Mutational analysis of a minibinder against a SnoaL-like protein

The site on this SnoaL-like protein from Pseudomonadota posed the problem of gripping a surface with few large side chains. It was rich in alanine, proline and glycine, with scattered aromatic and polar residues. Small side chains offer little area to bury, although they leave the backbone within reach.

Target sequence: MDNASNQGASTPQIQASGHPRSPAELVDEYLRVLMIPDPAGVQSFIAPGLRIRFTGGRAMSAPAECAAFNAGRYAWVKKRIERTEVVAGGTPEETVVYSLGTLYGAWPDGTPFEGNRYVDRYVVSHGLITHMDVWNDSAEWLLDRQAGTTPPEAA

Starting binder, 69 residues: SLEAYRELFDAFDKKDGKLSAKGVEQLLRALQIMGPEDYEFVKELVKGFKDPLDFEEVVEVIEEVKARR

Folding the sequences together gives this model.
């Protein structure tokens, strides 16, 4: 918050369109644009050199690579965002944002699913996302399908 | 937009810069323009191209699938 205007009205505003987006707002908006989907539009939210650790520990460097992985697992998938939590990062310029909730969508055969949980950890610096860590429960859902059982949470 | 198509095309596994028929189906899923009712149409459409497909051929597939809707 280097625009802490304790020094008066002469401190420049960051955005011509009003208030600068908070780190939480930035991440929520990134996820909304991603879920349209708008693969070009998400580029404005990410920093050069973005590092992603996708579910299962997979290293990626662009949201489109995550979308390619998801396209092998789901017919489509979206996030039901339940909480967005902000904590101080490792430096004054960095903020950590956690997005928590569940996934919903359809498996490739068209069967719907919901309730598999996710946690995303984002690092935000200078209004851009620099790091993403993504975890979800989808492997548990897939194991249950292979075993012929329905997760109780789906009911 | 061609920018969105290029982003996704670049992210899928390719052989000699070209995308397999399976990769094309997955790309269409990532764009959310392909449902279960489109699988046979897309399968037959991709057969009309020499597998694998370059970017321009993939854009033709995308546009034909969009035209169904």
């Amino acid at each position: 918050m280097d625009n802490a205007s304790n020094q008066g009205a002469s401190t420049p505003q960051i955005q011509a369109s009003g208030h600068p987006r908070s780190p939480a707002e930035l991440v929520d908006e990134y996820l909304r644009v991603l879920m349209i989907p708008d693969p070009a539009g998400v580029q404005s939210f990410i920093a050069p050199g973005l590092r992603i650790r996708f579910t299962g520990g997979r290293a990626m460097s662009a949201p489109a690579e995550c979308a390619a992985f998801n396209a092998g697992r789901y017919a489509w998938v979206k996030k039901r965002i339940e909480r967005t939590e902000v904590v101080a990062g490792g430096t004054p310029e960095e903020t950590v944002v956690y997005s928590l909730g569940t996934l919903y969508g359809a498996w490739p055969d068209g069967t719907p699913f919901e309730g598999n949980r996710y946690v995303d950890r984002y690092v935000v610096s200078h209004g851009l996302i620099t790091h993403m860590d993504v975890w979800n429960d989808s492997a548990e859902w897939l194991l249950d399908r292979q075993a012929g059982t329905t997760p109780p949470e789906a009911a | 937009s061609l920018e969105a198509y290029r982003e996704l095309f670049d992210a899928f596994d390719k052989k000699d810069g070209k995308l397999s028929a399976k990769g094309v189906e997955q790309l269409l899923r990532a764009l959310q323009i392909m449902g279960p009712e489109d699988y046979e149409f897309v399968k037959e459409l991709v057969k009309g191209f020499k597998d694998p497909l370059d970017f321009e051929e993939v854009v033709e597939v995308i546009e034909e699938v969009k035209a169904r809707r």

All structures and outcomes here were computed, and none was measured in a laboratory. In the starting model, binder helix 1 lay across target P39, A64 and E65, and helix 2 met target A71. Binder Q32 reached target P37 and W76, while binder Y39 hydrogen-bonded to the backbone of target P108. Mutations always refer to the binder, and each variant was made from and compared with the best design so far, termed the template.

(1) Under the Q32G variant, interaction with the target was predicted to be disfavored. The loop glutamine had rested against target P37 and W76, whereas glycine only grazed P37 and M1. New contacts from binder helix 1 to target A40 and Q43 apparently did not make up for uncovering the tryptophan.

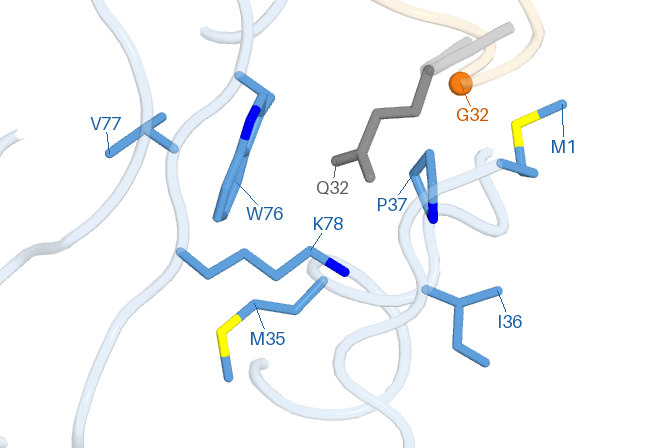
Q32G, with the old side chain in gray, the new residue in orange and target residues, including P37 and W76, in blue. Throughout, dashed lines are the polar contacts of just the one model drawn; the text counts only contacts that most of the models share.

(2) Next to the template, the Q32Y variant was predicted to bind far worse. Tyrosine lost the contact with target W76 and scarcely reached P37. Its rigid ring probably could not lie where the flexible glutamine had.

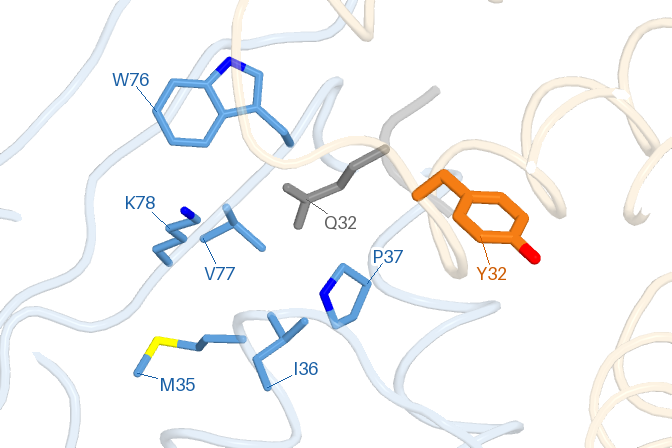
Q32Y with target I36, P37 and W76.

(3) The computed outcome of R29K+Q32G was strongly negative for binding. In helix 2, R29 had hydrogen-bonded to the backbone of target A71, but lysine merely brushed target A75. Glycine again left target W76. The loss exceeded that from Q32G alone, which implicated the arginine.

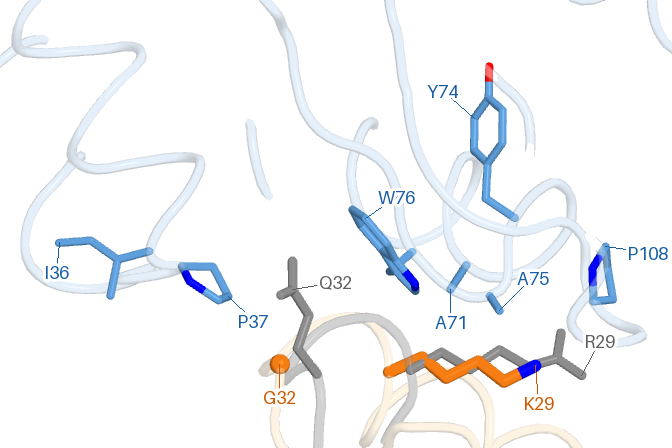
R29K+Q32G with target P37, A71, A75 and W76.

(4) Calculations indicated that A11E strongly disfavored complex formation. The helix 1 alanine had fitted against target A64 and E65, and the variant could not be placed reliably on the target. Crowding and charge repulsion from E65 were plausible causes.

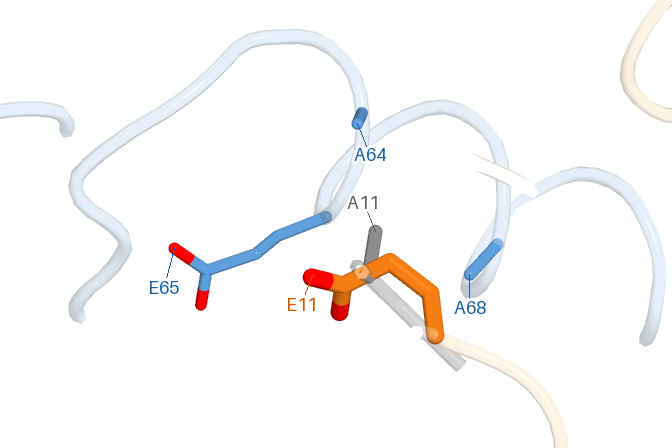
A11E with target A64, E65 and A68.

(5) The E7V+A11L form was modelled to grip the target much less tightly. Valine lost the contact of E7 with target P39, and leucine retained target E65 but not A64. The binder shifted, pulling its A4 and L8 off target P39 and its F12 off target A71. Bulk at position 11 may have displaced the helix, although neither mutation was tested alone.

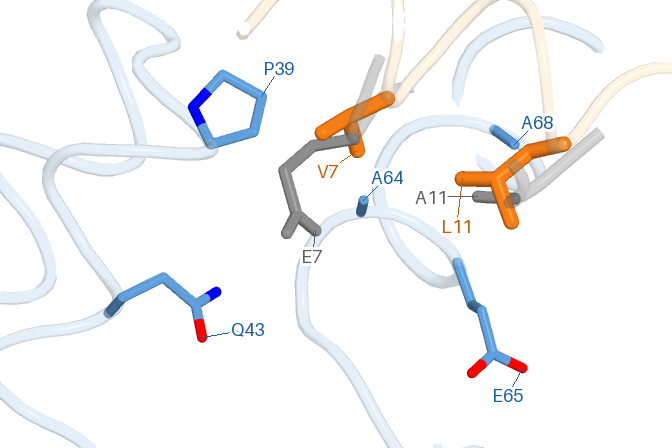
E7V+A11L with target P39, Q43, A64 and E65.

(6) Carrying Q26R+L31V, the binder was expected to attach less firmly. Both mutations lay in helix 2. Arginine kept the contact with target A71 and added G72, while valine, like leucine, only skimmed target P37. Binder E3 also gained target A40, so the contacts did not explain the decline.

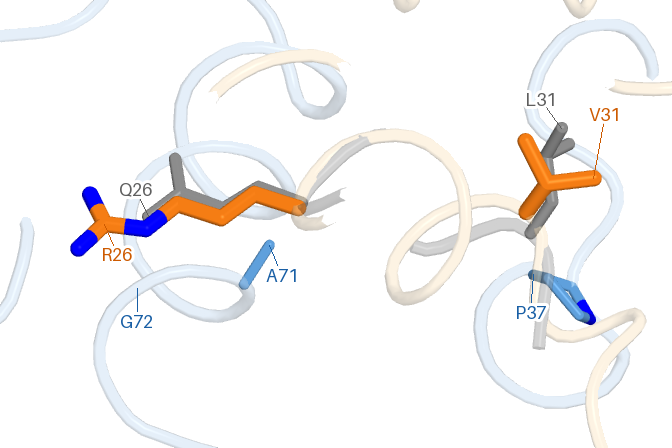
Q26R+L31V with target P37, A71 and G72.

(7) With R29K alone, the predicted interaction was strongly disfavored, and no dependable binding arrangement emerged. Lysine preserved the positive charge, suggesting that the bond to the backbone of target A71 relied on the reach and geometry of arginine's guanidinium group.

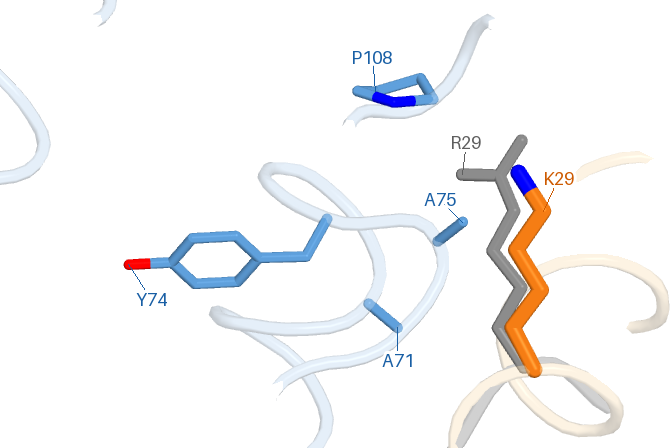
R29K with target A71, Y74 and A75.

(8) Relative to the template, L31E was predicted to bind far worse. L31 had made only marginal contact with target P37, yet the variant's position on the target became uncertain. The leucine may have supported the binder's own hydrophobic packing, where a charge would be costly.

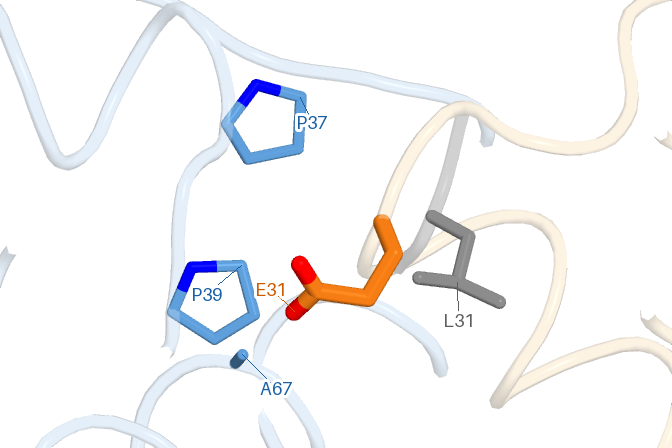
L31E with target P37, P39 and A67.

(9) For L31Q, the computed effect on binding was strongly negative. The light contact with target P37 again gave way to an unresolved complex. Because glutamine is neutral, loss of leucine's nonpolar bulk accounted for both results better than charge did. The starting design remained the template.

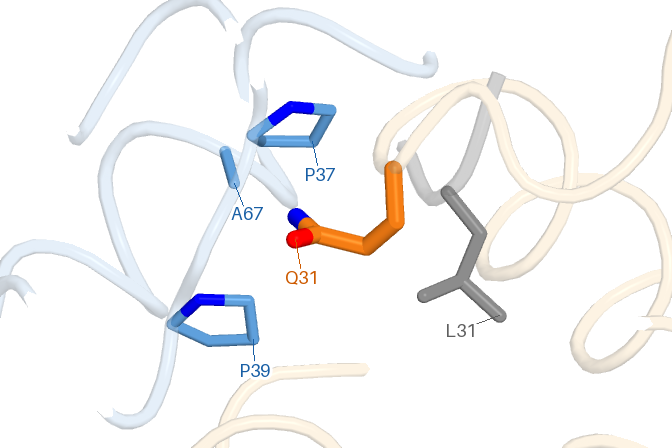
L31Q with target P37, P39 and A67.

(10) Calculations indicated that A4S favored complex formation. Serine preserved the contact between helix 1 and target P39, and added hydrogen bonds to target D38 and the backbone of A40. Its hydroxyl seemed to satisfy nearby polar groups with little added bulk. This variant became the template.

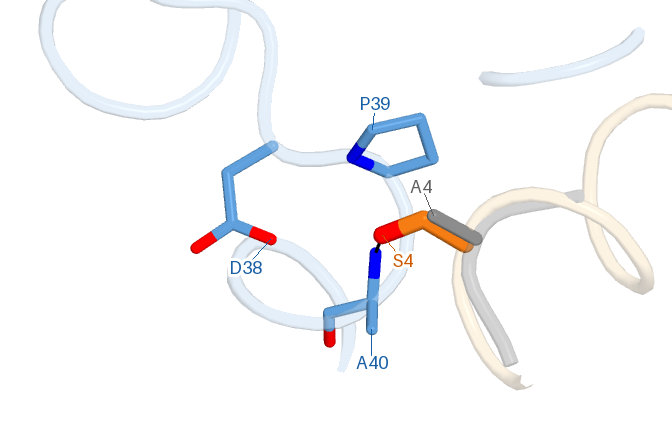
A4S with target D38, P39 and A40.

(11) The E7I+G35M form was predicted to grip the target more tightly. Isoleucine extended the contact at position 7 from target P39 to A40 and Q43, and methionine reached target W76 from a loop position that had lacked a stable contact. Binder E3 and P36 gained target A40 and A75, respectively, although S4 lost its bond to target D38. Greater nonpolar burial was the likely benefit, but the share of each mutation was unknown. Both joined A4S in the template.

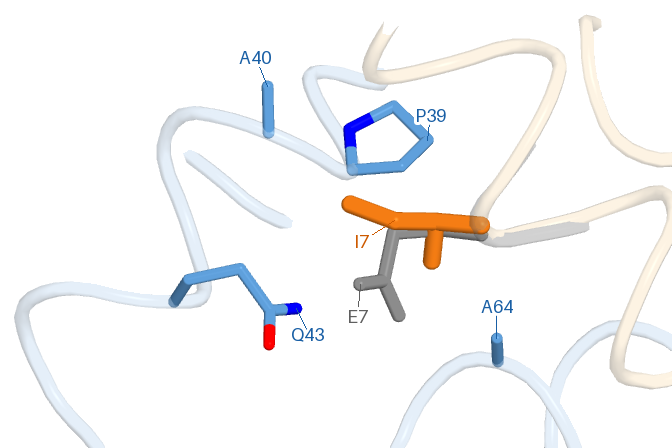
E7I with target P39, A40, Q43 and A64.

(12) With R29V+A30M, the binder was expected to attach much less firmly. Valine touched target A71 and A75 but could not form the backbone hydrogen bond. Methionine lay against target A67, A68 and A71, where alanine had made little contact. Meanwhile, binder M35, P36 and Y39 lost their respective interactions with target W76, A75 and P108, and these losses apparently outweighed the new packing along helix 2.

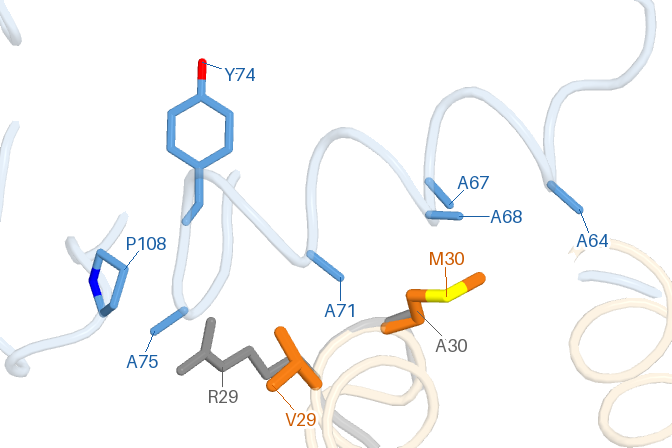
R29V+A30M with target A67, A68, A71 and A75.

(13) Under Q32G, now on the updated template, the predicted interaction was essentially unaffected. Glycine again gave up target W76 and kept only a trace of contact with P37. Binder M35 now also covered W76, which may explain why a previously harmful mutation was tolerated. The template retained Q32.

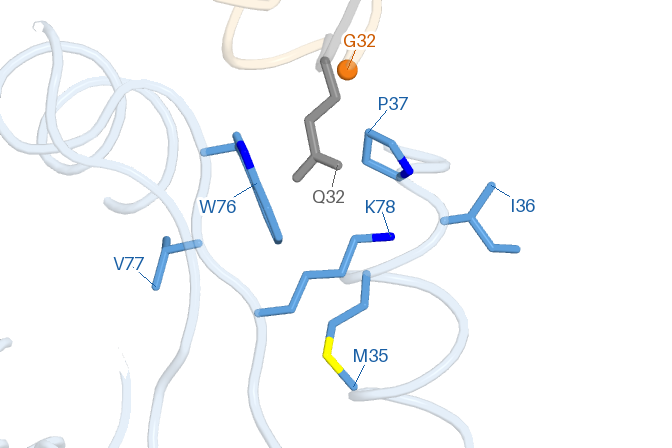
Q32G with target I36, P37 and W76.

(14) Next to the template, L8M+Q26L was predicted to bind about equally well. In helix 1, methionine kept target A64 and exchanged P39 for A67. Leucine met target A71 as glutamine had, and binder A30 gained target A67. The exchanges appeared to balance, and neither mutation was kept.

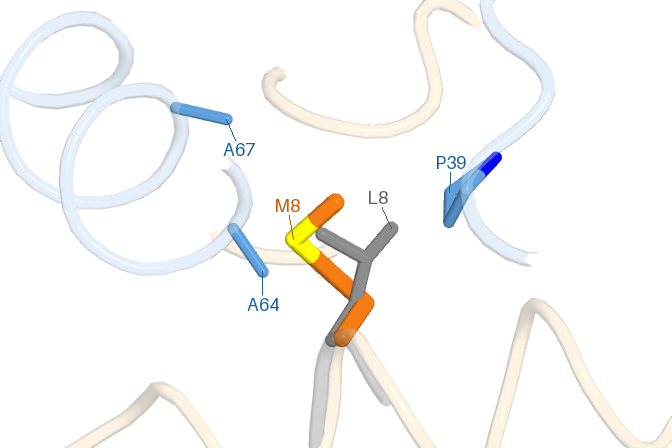
L8M with target P39, A64 and A67.

(15) The computed outcome of L8N+F12Y was strongly negative for binding. Asparagine made only glancing contact with target P39 and A64, which leucine had covered, and tyrosine in the following loop held target A68 but lost A71. New contacts from binder A30 and L31 did not compensate. Added polarity probably suited this nonpolar patch poorly, though the two effects were not separated.

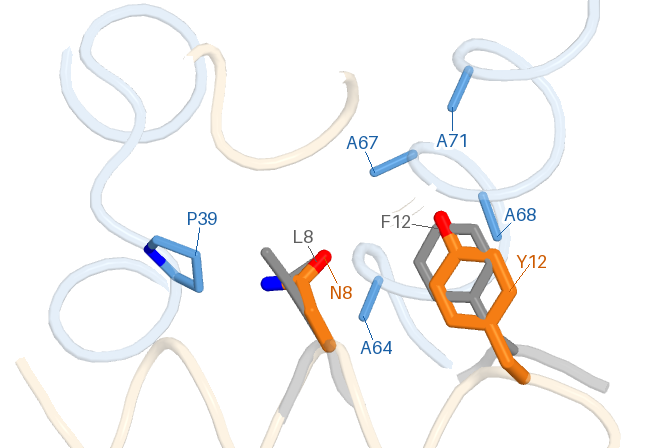
L8N+F12Y with target P39, A64, A68 and A71.

(16) Calculations indicated that Q26L alone was roughly neutral toward complex formation. Either side chain rested on target A71, suggesting that the glutamine's amide was dispensable. The template was unchanged.

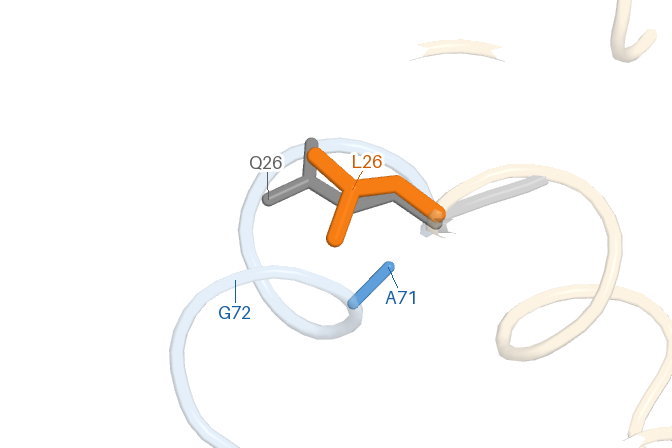
Q26L with target A71 and G72.

(17) The F12L+R29M form was modelled to grip the target far less tightly. Leucine hardly reached target A68 and lost A71, while methionine touched target A71 and A75 without the hydrogen bond. Binder A11, Q26 and M35 also lost contacts with target E65, A71 and W76, respectively. The result matched the other R29 replacements, although removal of the aromatic ring may have contributed.

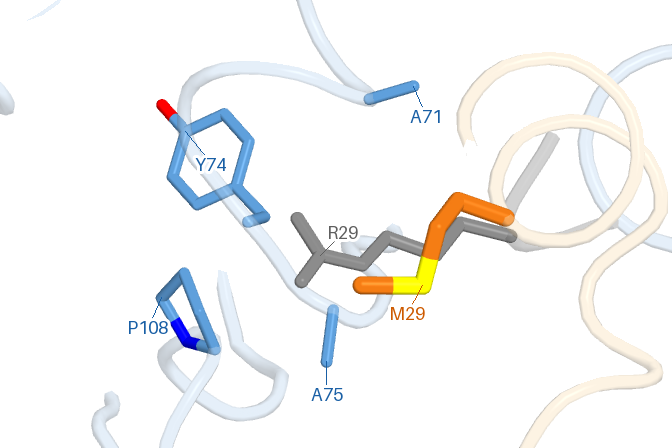
R29M with target A71, Y74 and A75.

(18) Carrying E3A+L8M, the binder was expected to attach with about equal firmness. Alanine largely withdrew from target A40 at the start of helix 1, while methionine added target A67 to P39 and A64. Binder S4 regained its bond to target D38, and binder A30 and L31 met target A67 and P39, respectively. These extra contacts brought no clear advantage, and the mutations were not kept.

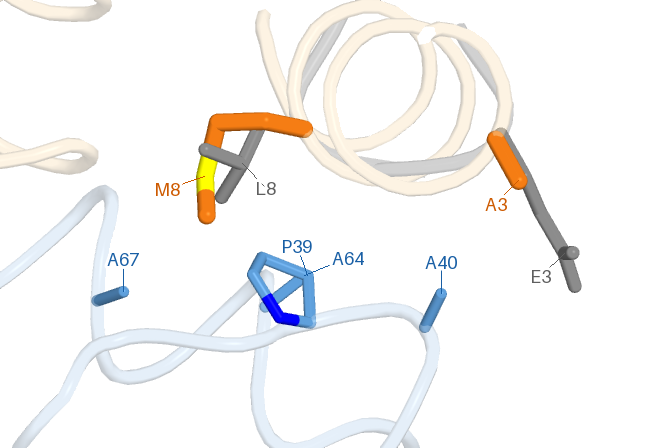
E3A+L8M with target P39, A40, A64 and A67.

The best design was A4S+E7I+G35M. It was predicted to bind far better than the starting design, and its interface was modelled with confidence.

Final sequence: SLESYRILFDAFDKKDGKLSAKGVEQLLRALQIMMPEDYEFVKELVKGFKDPLDFEEVVEVIEEVKARR

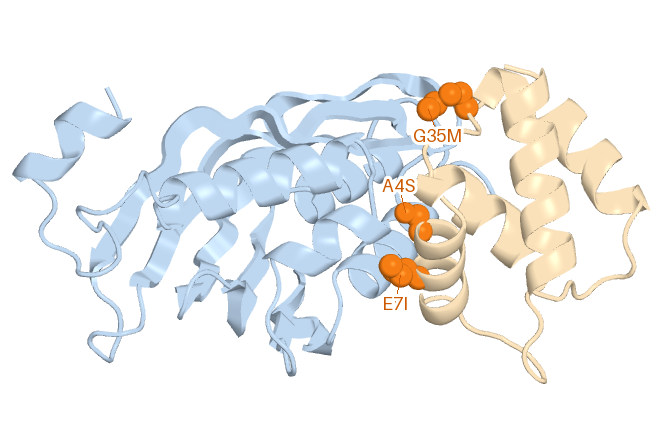
The final complex, with the target in pale blue, the binder in pale orange and the side chains changed by A4S+E7I+G35M as orange spheres.

Overall, the predictions favored close nonpolar coverage of the target's alanines and prolines, secured by hydrogen bonds to its backbone. Those bonds ran from binder S4 to target A40, from R29 to target A71 and from Y39, which was never varied, to target P108. Serine improved on alanine at position 4, and every variant lacking arginine at position 29 fared far worse. The preferred nonpolar surface combined isoleucine at binder position 7 with methionine at 35, the latter against target W76, alongside leucine or methionine at 8, alanine at 11 and phenylalanine at 12.

The predictions argued against larger residues at binder position 11, polar replacements for L31, tyrosine at 32, and added polarity at 8 and 12 together. Alanine at 3 and leucine at 26 were tolerated, whereas glycine at 32 was tolerated only in the improved template. Additional contacts alone did not ensure better predicted binding, particularly when they came at the expense of the backbone hydrogen bonds.